Tuning a nanobody against a RimJ/RimL acetyltransferase

The target is a protein N-acetyltransferase of the RimJ/RimL family, from Actinomycetes. Its site combines acidic residues with hydrophobic patches across strands, loops and a helix. All structures and binding outcomes here come from computation, not measurement.

Target sequence: MLPRIDAIRTARLVLRPFDADDVEDVWDYQREAVVARYMPWRERDRDEVAAAVRQMVTEDALSGEGDCLSLAVTDPGSGTVIGQVELVWLSETGGLGEIGFVFSPRFQGQGMATEAVRELLRLAFERLGLHRVVGRCVAGNSASAALLRRVGMRQEAHFVEGCLLKGRREDELVFAVLRSEWRRPQK

Starting nanobody: QVQLQESGGGSVQAGGSLTLSCAASGYTFSILYTGWFRQAPGKENEGVAAIRKKDSSTTYADSVKGRFTISRDNAKDTVYLRMNSLKPEDTAIYYCASTRRWYGGLKGFRYWGQGTQVTVSS

Structure prediction before any mutation:
């Protein structure tokens, strides 16, 4: 299990649990059509974001299989939430987790998303002790696929029409990394 | 991949009952939430009910509260929708769907079944 997380500092970021005051910052990126394009949800209005943030506020620990940890990715200078990362504990016995992430388009291209996701993988392997972590994305979401590769994941599957998002059949890619692969020097 | 198969649809008189089943197979680790959705002729798809695998907590659309019950069988990877006191406006194609992440609101599900027809006669 993983007890309540307070905050995690990286070179340029702070990853912390969500709080109710994050609604406006989360709304700023979840309202964007480009952010919603490959998600199972449409551009969110403020009330939908408030509901999502209320749930994410409760997701500050991993007590057992089926739990999700949700962390706000913040710029420490301004305190602005620029994205979110999540870790789902899929199987305790199998040591299996899955990551997800969403980032503001205004903060892409500077390695910040990669830095945040690498820190989430460190948490998954070093603190939770998982054996295997997966990531999924719609095949057309080349930015997410590239990010998953940059953090050291290998593509293991391409499911033709493997999901249905907002009435559209989409191909789904599956990436994975093992704890033994994580402990090797990166870059 | 996740595969979902609905069963139990059919025709019934108003006031009657039906139970729908959704059997999951394949990569079921990703099935942390299961929901039922419906689409009546000429209308948009709407969420009916959803259930969380971990603790069996549930959410219902206002239009079905008190009449419909969603439940799951932990041993079989199967989710049920018991529909009581059926009305003609409940006539629709009912879809089972699943996802690993859900924020409530009876929407945002990623994996879908083929659907089963429910027809309620007056």
């Amino acid at each position: 299990m993983l007890p309540r997380i307070d905050a995690i500092r990286t070179a340029r970021l702070v990853l912390r649990p969500f709080d109710a005051d994050d609604v406006e910052d989360v709304w700023d990126y979840q309202r964007e059509a480009v952010v919603a394009r490959y998600m199972p949800w449409r551009e969110r209005d403020r009330d939908e974001v408030a509901a999502a943030v209320r749930q994410m506020v409760t997701e500050d620990a991993l007590s057992g299989e089926g739990d999700c940890l949700s962390l706000a990715v913040t710029d420490p200078g301004s305190g602005t939430v620029i994205g979110q990362v999540e870790l789902v504990w899929l199987s305790e016995t199998g040591g299996l987790g899955e990551i997800g992430f969403v980032f503001s388009p205004r903060f892409q291209g500077q390695g910040m998303a990669t830095e945040a996701v690498r820190e989430l993988l460190r948490l998954a392997f070093e603190r939770l002790g998982l054996h295997r972590v997966v990531g999924r994305c719609v095949a057309g979401n080349s930015a997410s696929a590239a990010l998953l590769r940059r953090v050291g994941m290998r593509q293991e599957a391409h499911f033709v029409e493997g999901c249905l998002l907002k009435g559209r059949r989409e191909d789904e890619l599956v990436f994975a990394v093992l704890r033994s692969e994580w402990r090797r020097p990166q870059k | 991949q996740v595969q979902l198969q609905e069963s139990g649809g059919g025709s019934v008189q108003a006031g009657g009952s039906l139970t729908l089943s959704c059997a999951a197979s394949g990569y079921t680790f990703s099935i942390l939430y299961t929901g039922w959705f419906r689409q009546a002729p000429g209308k948009e798809n709407e969420g009916v009910a959803a259930i969380r695998k971990k603790d069996s907590s549930t959410t219902y659309a206002d239009s079905v509260k008190g009449r419909f019950t969603i439940s799951r069988d932990n041993a079989k990877d199967t989710v049920y929708l018991r529909m009581n006191s059926l009305k003609p406006e409940d006539t629709a194609i009912y879809y089972c769907a699943s996802t690993r992440r859900w924020y409530g609101g009876l929407k945002g599900f990623r994996y879908w079944g083929q659907g089963t027809q429910v027809t309620v006669s007056s």

Numbering runs sequentially along each chain, not by an antibody scheme. Mutations are always in the binder, and each mutant is built on and compared with the template, the best design so far.

Problem. What do K107->E and R110->Q in CDR3 do?

Solution. The mutant ranks better and becomes the template. Position 107 gives up its salt bridge to target E48. Position 110 loses its own to target E172 but keeps a backbone hydrogen bond with target L164. Both bridges seem dispensable, though the contacts leave the gain unexplained.

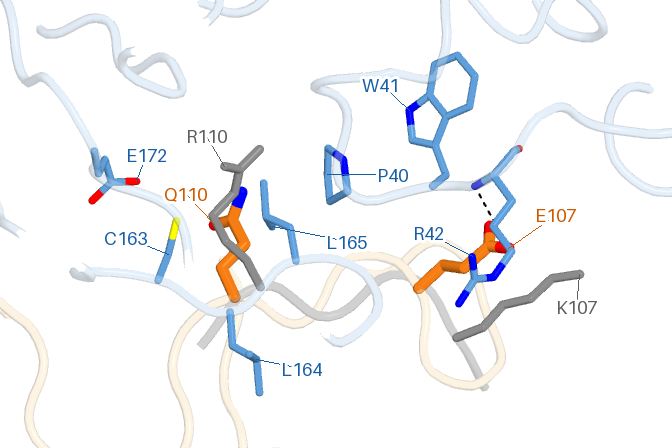
R110->Q and K107->E near target W41, L164 and E172, with old side chains gray, new ones orange and target residues blue. These views use one predicted model apiece and draw its polar contacts as dashes; only those that persist from model to model count as bonds in the text.

Problem. How do E107->V and G108->Y in CDR3 fare?

Solution. Computed binding goes down sharply. V107 finds no steady partner. Where glycine grazed target P40, tyrosine rests against target P40 and W41, but binder R100 loses its salt bridge to target E86. The added bulk may displace the loop.

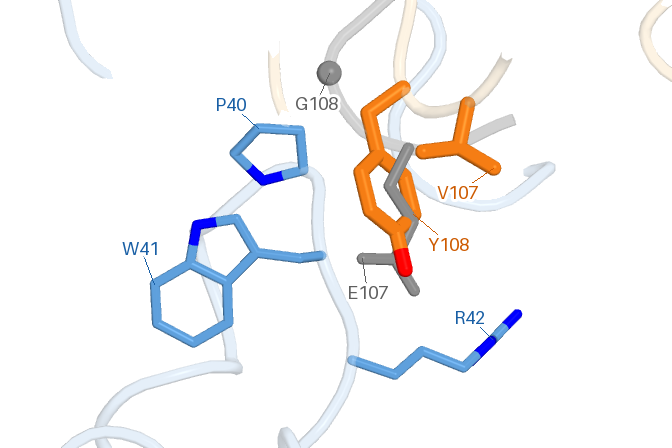
G108->Y and E107->V beside target P40, W41 and R42.

Problem. What follows from L32->N in CDR1 with F109->H and Y111->R in CDR3?

Solution. This is a far poorer predicted binder, with no reliable pose. In the template, L32 lies against target G66, F109 grazes target L164, and Y111 hydrogen-bonds to target E172. Making all three more polar may sacrifice needed packing.

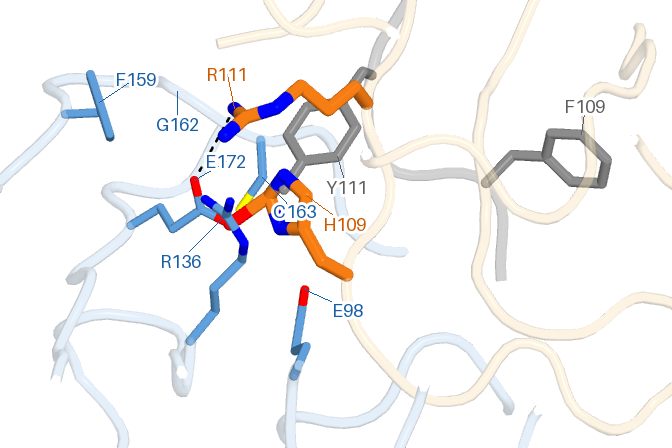
Y111->R and F109->H near target R136, C163 and E172.

Problem. What happens with R100->W and E107->G in CDR3?

Solution. The ranking is about unchanged, and the template stays. Tryptophan trades salt bridges with target E86 and E98 for packing against them and target V88 and I99. Position 107 has no steady contact either way. Position 100 apparently needs no positive charge.

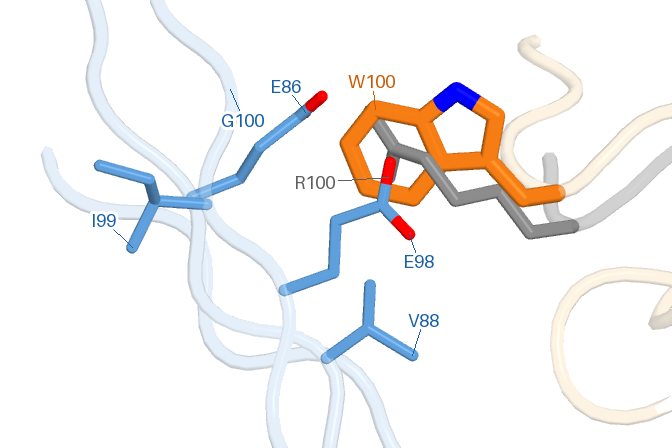
R100->W among target E86, V88, E98 and I99.

Problem. How do L32->S in CDR1 and Y103->V and Y111->W in CDR3 compare?

Solution. They rank far worse. S32 loses target G66, V103 exchanges target W41 and R44 for A52, and W111 keeps target C163 but loses the hydrogen bond to E172. Any of these losses could be responsible.

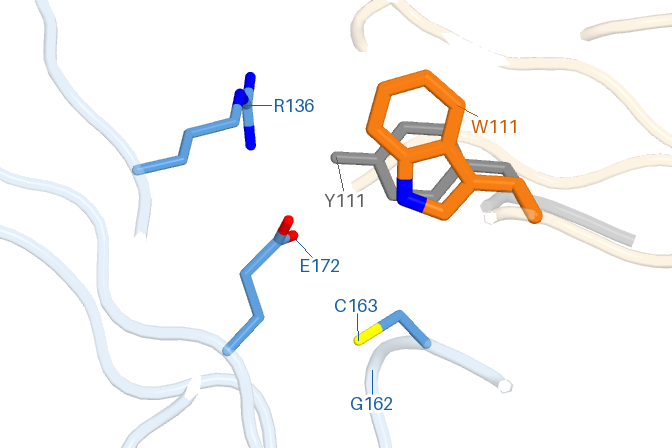
Y111->W near target C163 and E172.

Problem. What is the effect of Y27->W in CDR1 with R101->Y and W102->Y in CDR3?

Solution. The mutations are predicted to destabilize the complex. Positions 27 and 102 keep their partners, but Y101 lies against target P40, abandoning arginine's salt bridges to target E59 and E86. That lost charge pairing is the likeliest cause.

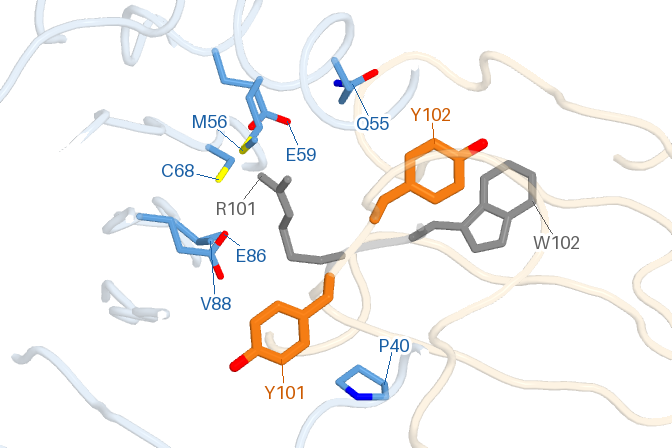
R101->Y and W102->Y near target P40, Q55, E59 and E86.

Problem. Where do Y27->F and F29->Y in CDR1, plus F109->H in CDR3, lead?

Solution. Computed binding goes down. F27 loses target L96, Y29 adds target L90, and H109 makes only glancing contacts. Binder R101 also stops packing against target E86. These modest changes single out no culprit.

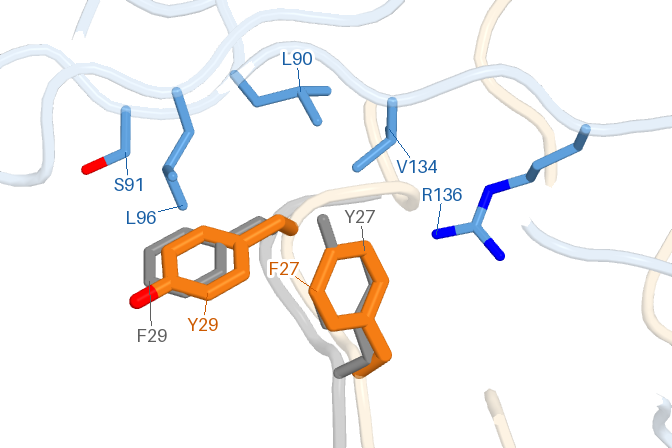
F29->Y and Y27->F near target L90, S91, L96 and R136.

Problem. What comes of K54->H in CDR2 with R101->N and G108->L in CDR3?

Solution. The mutant ranks far worse and cannot be placed confidently. It removes the charges pairing with target D67, E59 and E86 and adds bulk beside target P40, so it probably loses several anchors together.

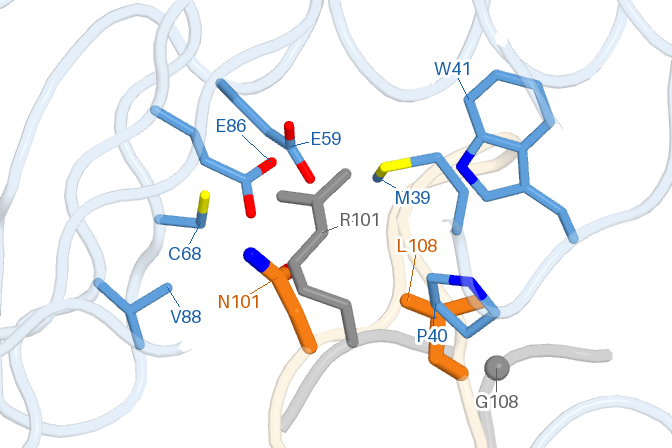
R101->N and G108->L laid onto the template's pose, near target P40, E59 and E86.

Problem. How does the complex respond to F29->Y in CDR1, S56->G in CDR2 and W102->M in CDR3?

Solution. The mutations are predicted to stabilize it, giving a new template. Y29 retains target S91 and L96, and G56, like the serine, has no steady contact. Tryptophan only brushed target Q55, whereas M102 forms a backbone hydrogen bond with it. Binder R52 gains bonds to target G66 and D67, and binder Y103 one to target E86. The loops may settle better, but no mutation can be credited alone.

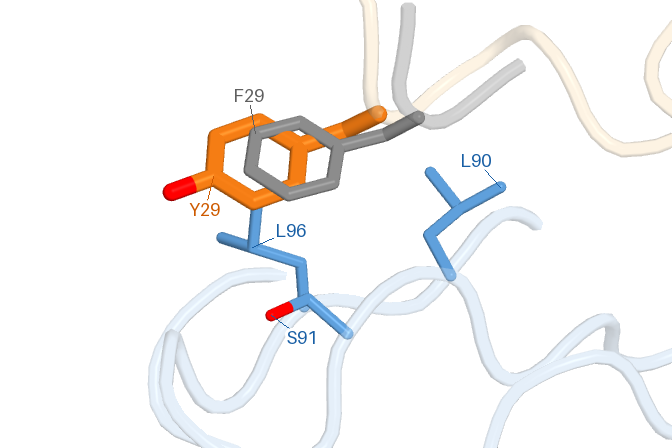
F29->Y against target L90, S91 and L96.

Problem. What do Y27->D in CDR1 and R101->N and Y103->L in CDR3 bring?

Solution. The result is a much poorer predicted binder. D27 gains a salt bridge to target R136, but N101 loses the bridges to target E59 and E86. L103 moves from target P40 and W41 toward target G100, F101 and V102. One new ion pair seems inadequate compensation for a rearranged CDR3.

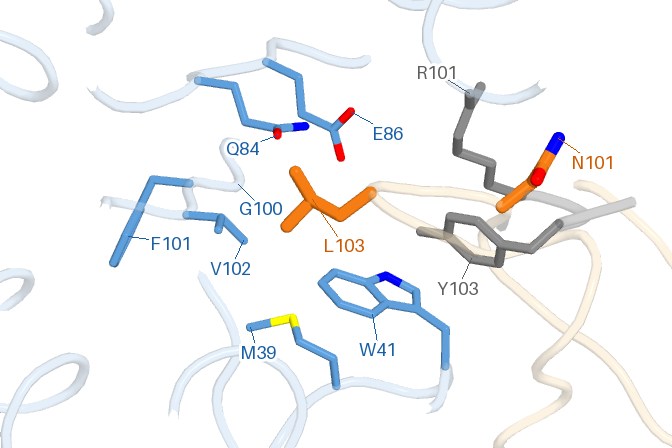
Y103->L and R101->N near target W41, E86 and F101, with the old binder laid onto the new pose.

Problem. What about Y29->F and S30->G in CDR1 with G108->H in CDR3?

Solution. Computed binding goes down steeply. F29 keeps its partners, G30 loses a light touch on target R136, and H108 engages target P40 and W41. The pose shifts, and binder R52 lets go of target G66 and D67. Bulk at 108 is again a suspect.

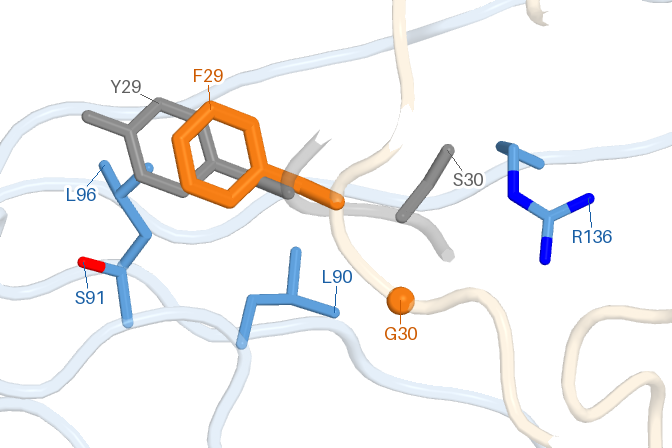
Y29->F and S30->G near target L90, S91, L96 and R136.

Problem. How do R52->L and K54->R in CDR2 and Q110->N in CDR3 perform?

Solution. They rank far worse, and no dependable pose emerges. Template residues R52 and K54 both pair with target D67, while Q110 bonds to target L164 through its backbone. Leucine cannot form a salt bridge, making it the most plausible cause.

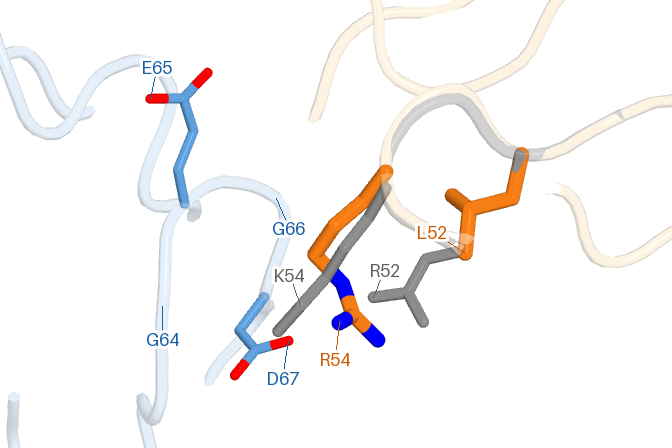
K54->R and R52->L laid onto the template's pose, beside target G66 and D67.

Problem. What happens when Y29->F in CDR1 and Y103->F in CDR3 each remove a hydroxyl?

Solution. They are predicted to destabilize the complex greatly. F29 keeps its contacts, but F103 settles among target M39, W41, Q84 and F101. Binder R52 and M102 lose their bonds to the target. The more hydrophobic ring may pull the binder out of position despite its extra contacts.

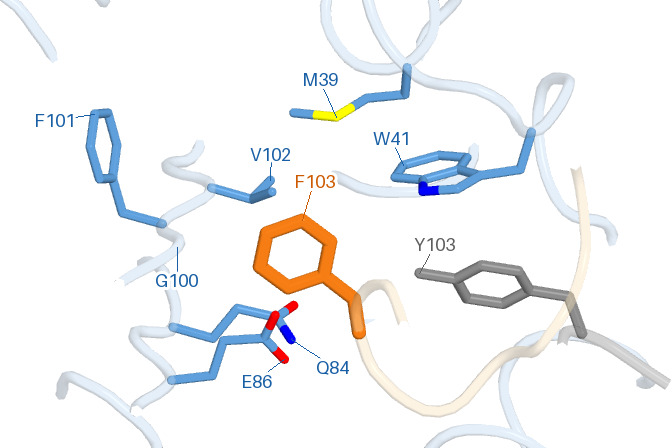
Y103->F among target M39, W41, E86 and F101, with the old binder laid onto the new pose.

Problem. What results from S30->Y and L32->N in CDR1 with G104->T in CDR3?

Solution. The mutant ranks far worse. Y30 firms up serine's light contact with target L90 and R136, N32 only skims target G66 and V88, and T104 meets target A51 instead of Q55. Lost leucine packing or lost glycine flexibility could explain it.

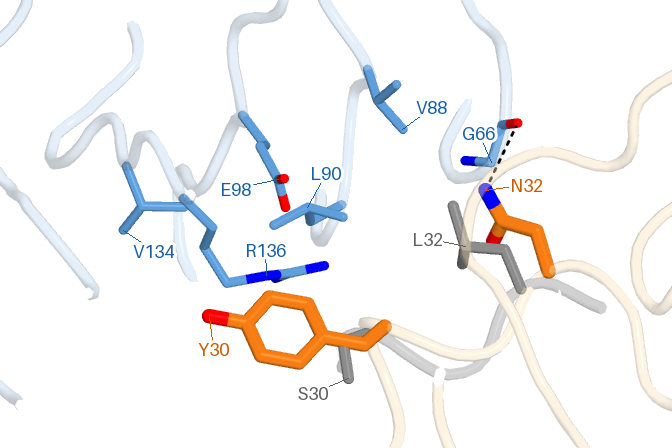
S30->Y and L32->N near target G66, V88, L90 and R136.

Problem. How does S30->Y in CDR1 fare with R100->S and Q110->I in CDR3?

Solution. This is a better predicted binder and becomes the template. Y30 again lies against target L90 and R136, suggesting it was not the previous mutant's weakness. S100 replaces a salt bridge to target E98 with hydrogen bonds to target E98 and R136, perhaps also easing repulsion between arginines. I110 preserves the backbone bond to target L164. Binder G108 gains a backbone bond with target P40, while binder Y103 loses its bond to target E86. The individual contributions remain unresolved.

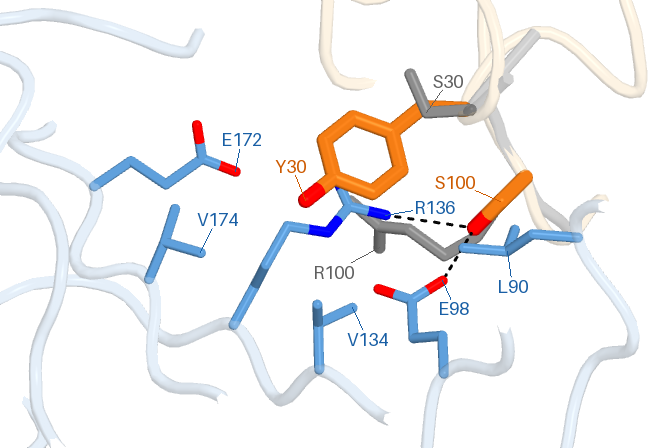
R100->S and S30->Y near target L90, E98 and R136.

Problem. What do R52->Y in CDR2 and R101->Y and G108->M in CDR3 do?

Solution. Computed binding goes down heavily. Y52 keeps the bond to target G66 but loses the salt bridge to D67. Y101 hydrogen-bonds to target Q55 and E59 in place of two salt bridges, and M108 loses the backbone bond to target P40. Neutral rings appear to be poor substitutes for these arginines.

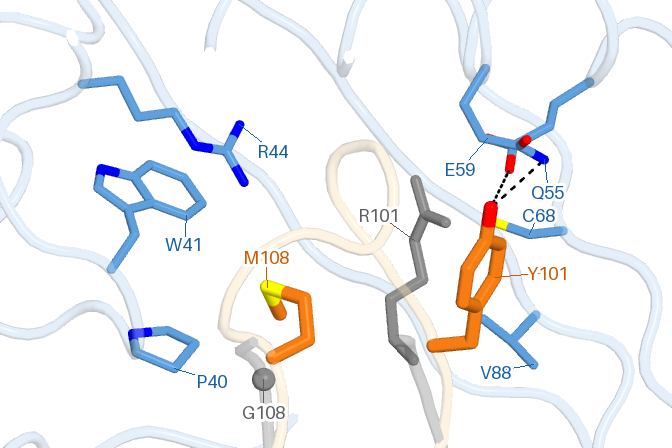
R101->Y and G108->M near target P40, Q55 and E59.

The best design is the template carrying F29->Y, S30->Y, S56->G, R100->S, W102->M, K107->E and R110->I. It ranks far better than the start, with a confidently predicted interface.

Final nanobody: QVQLQESGGGSVQAGGSLTLSCAASGYTYYILYTGWFRQAPGKENEGVAAIRKKDGSTTYADSVKGRFTISRDNAKDTVYLRMNSLKPEDTAIYYCASTSRMYGGLEGFIYWGQGTQVTVSS

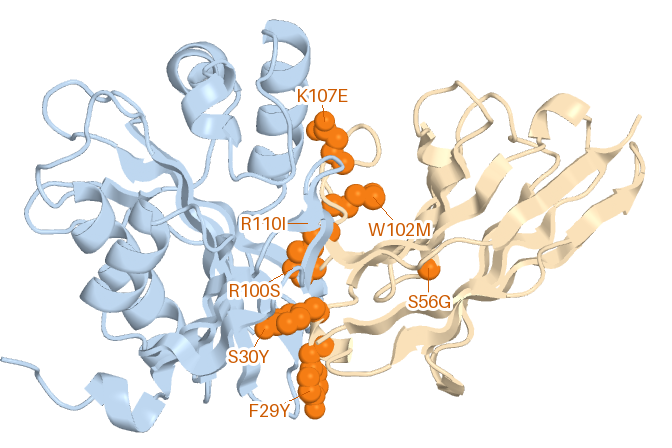
The final complex, with the target pale blue, the binder pale orange and side chains that differ from the start as orange spheres.

The predictions favor positive charge in specific places: binder R101 between target E59 and E86, and binder R52 and K54 at target D67. They favor tyrosines at binder 29 and 30 over target L90, S91 and L96, at 103 against target W41, and at 111 beside target R136 and E172, with leucine at 32 against target G66. Small, polar serine suits binder 100, and glutamate at 107 pairs with target R44 in the final model. Binder 102 and 110 make backbone bonds, with methionine and isoleucine fitting there.

The predictions disfavor enlarging binder G108, making L32 polar, and replacing R52, R101, Y103 or Y111. Because every mutant combined changes, these preferences are inferences, but additional contacts repeatedly fail to make up for disturbed anchors.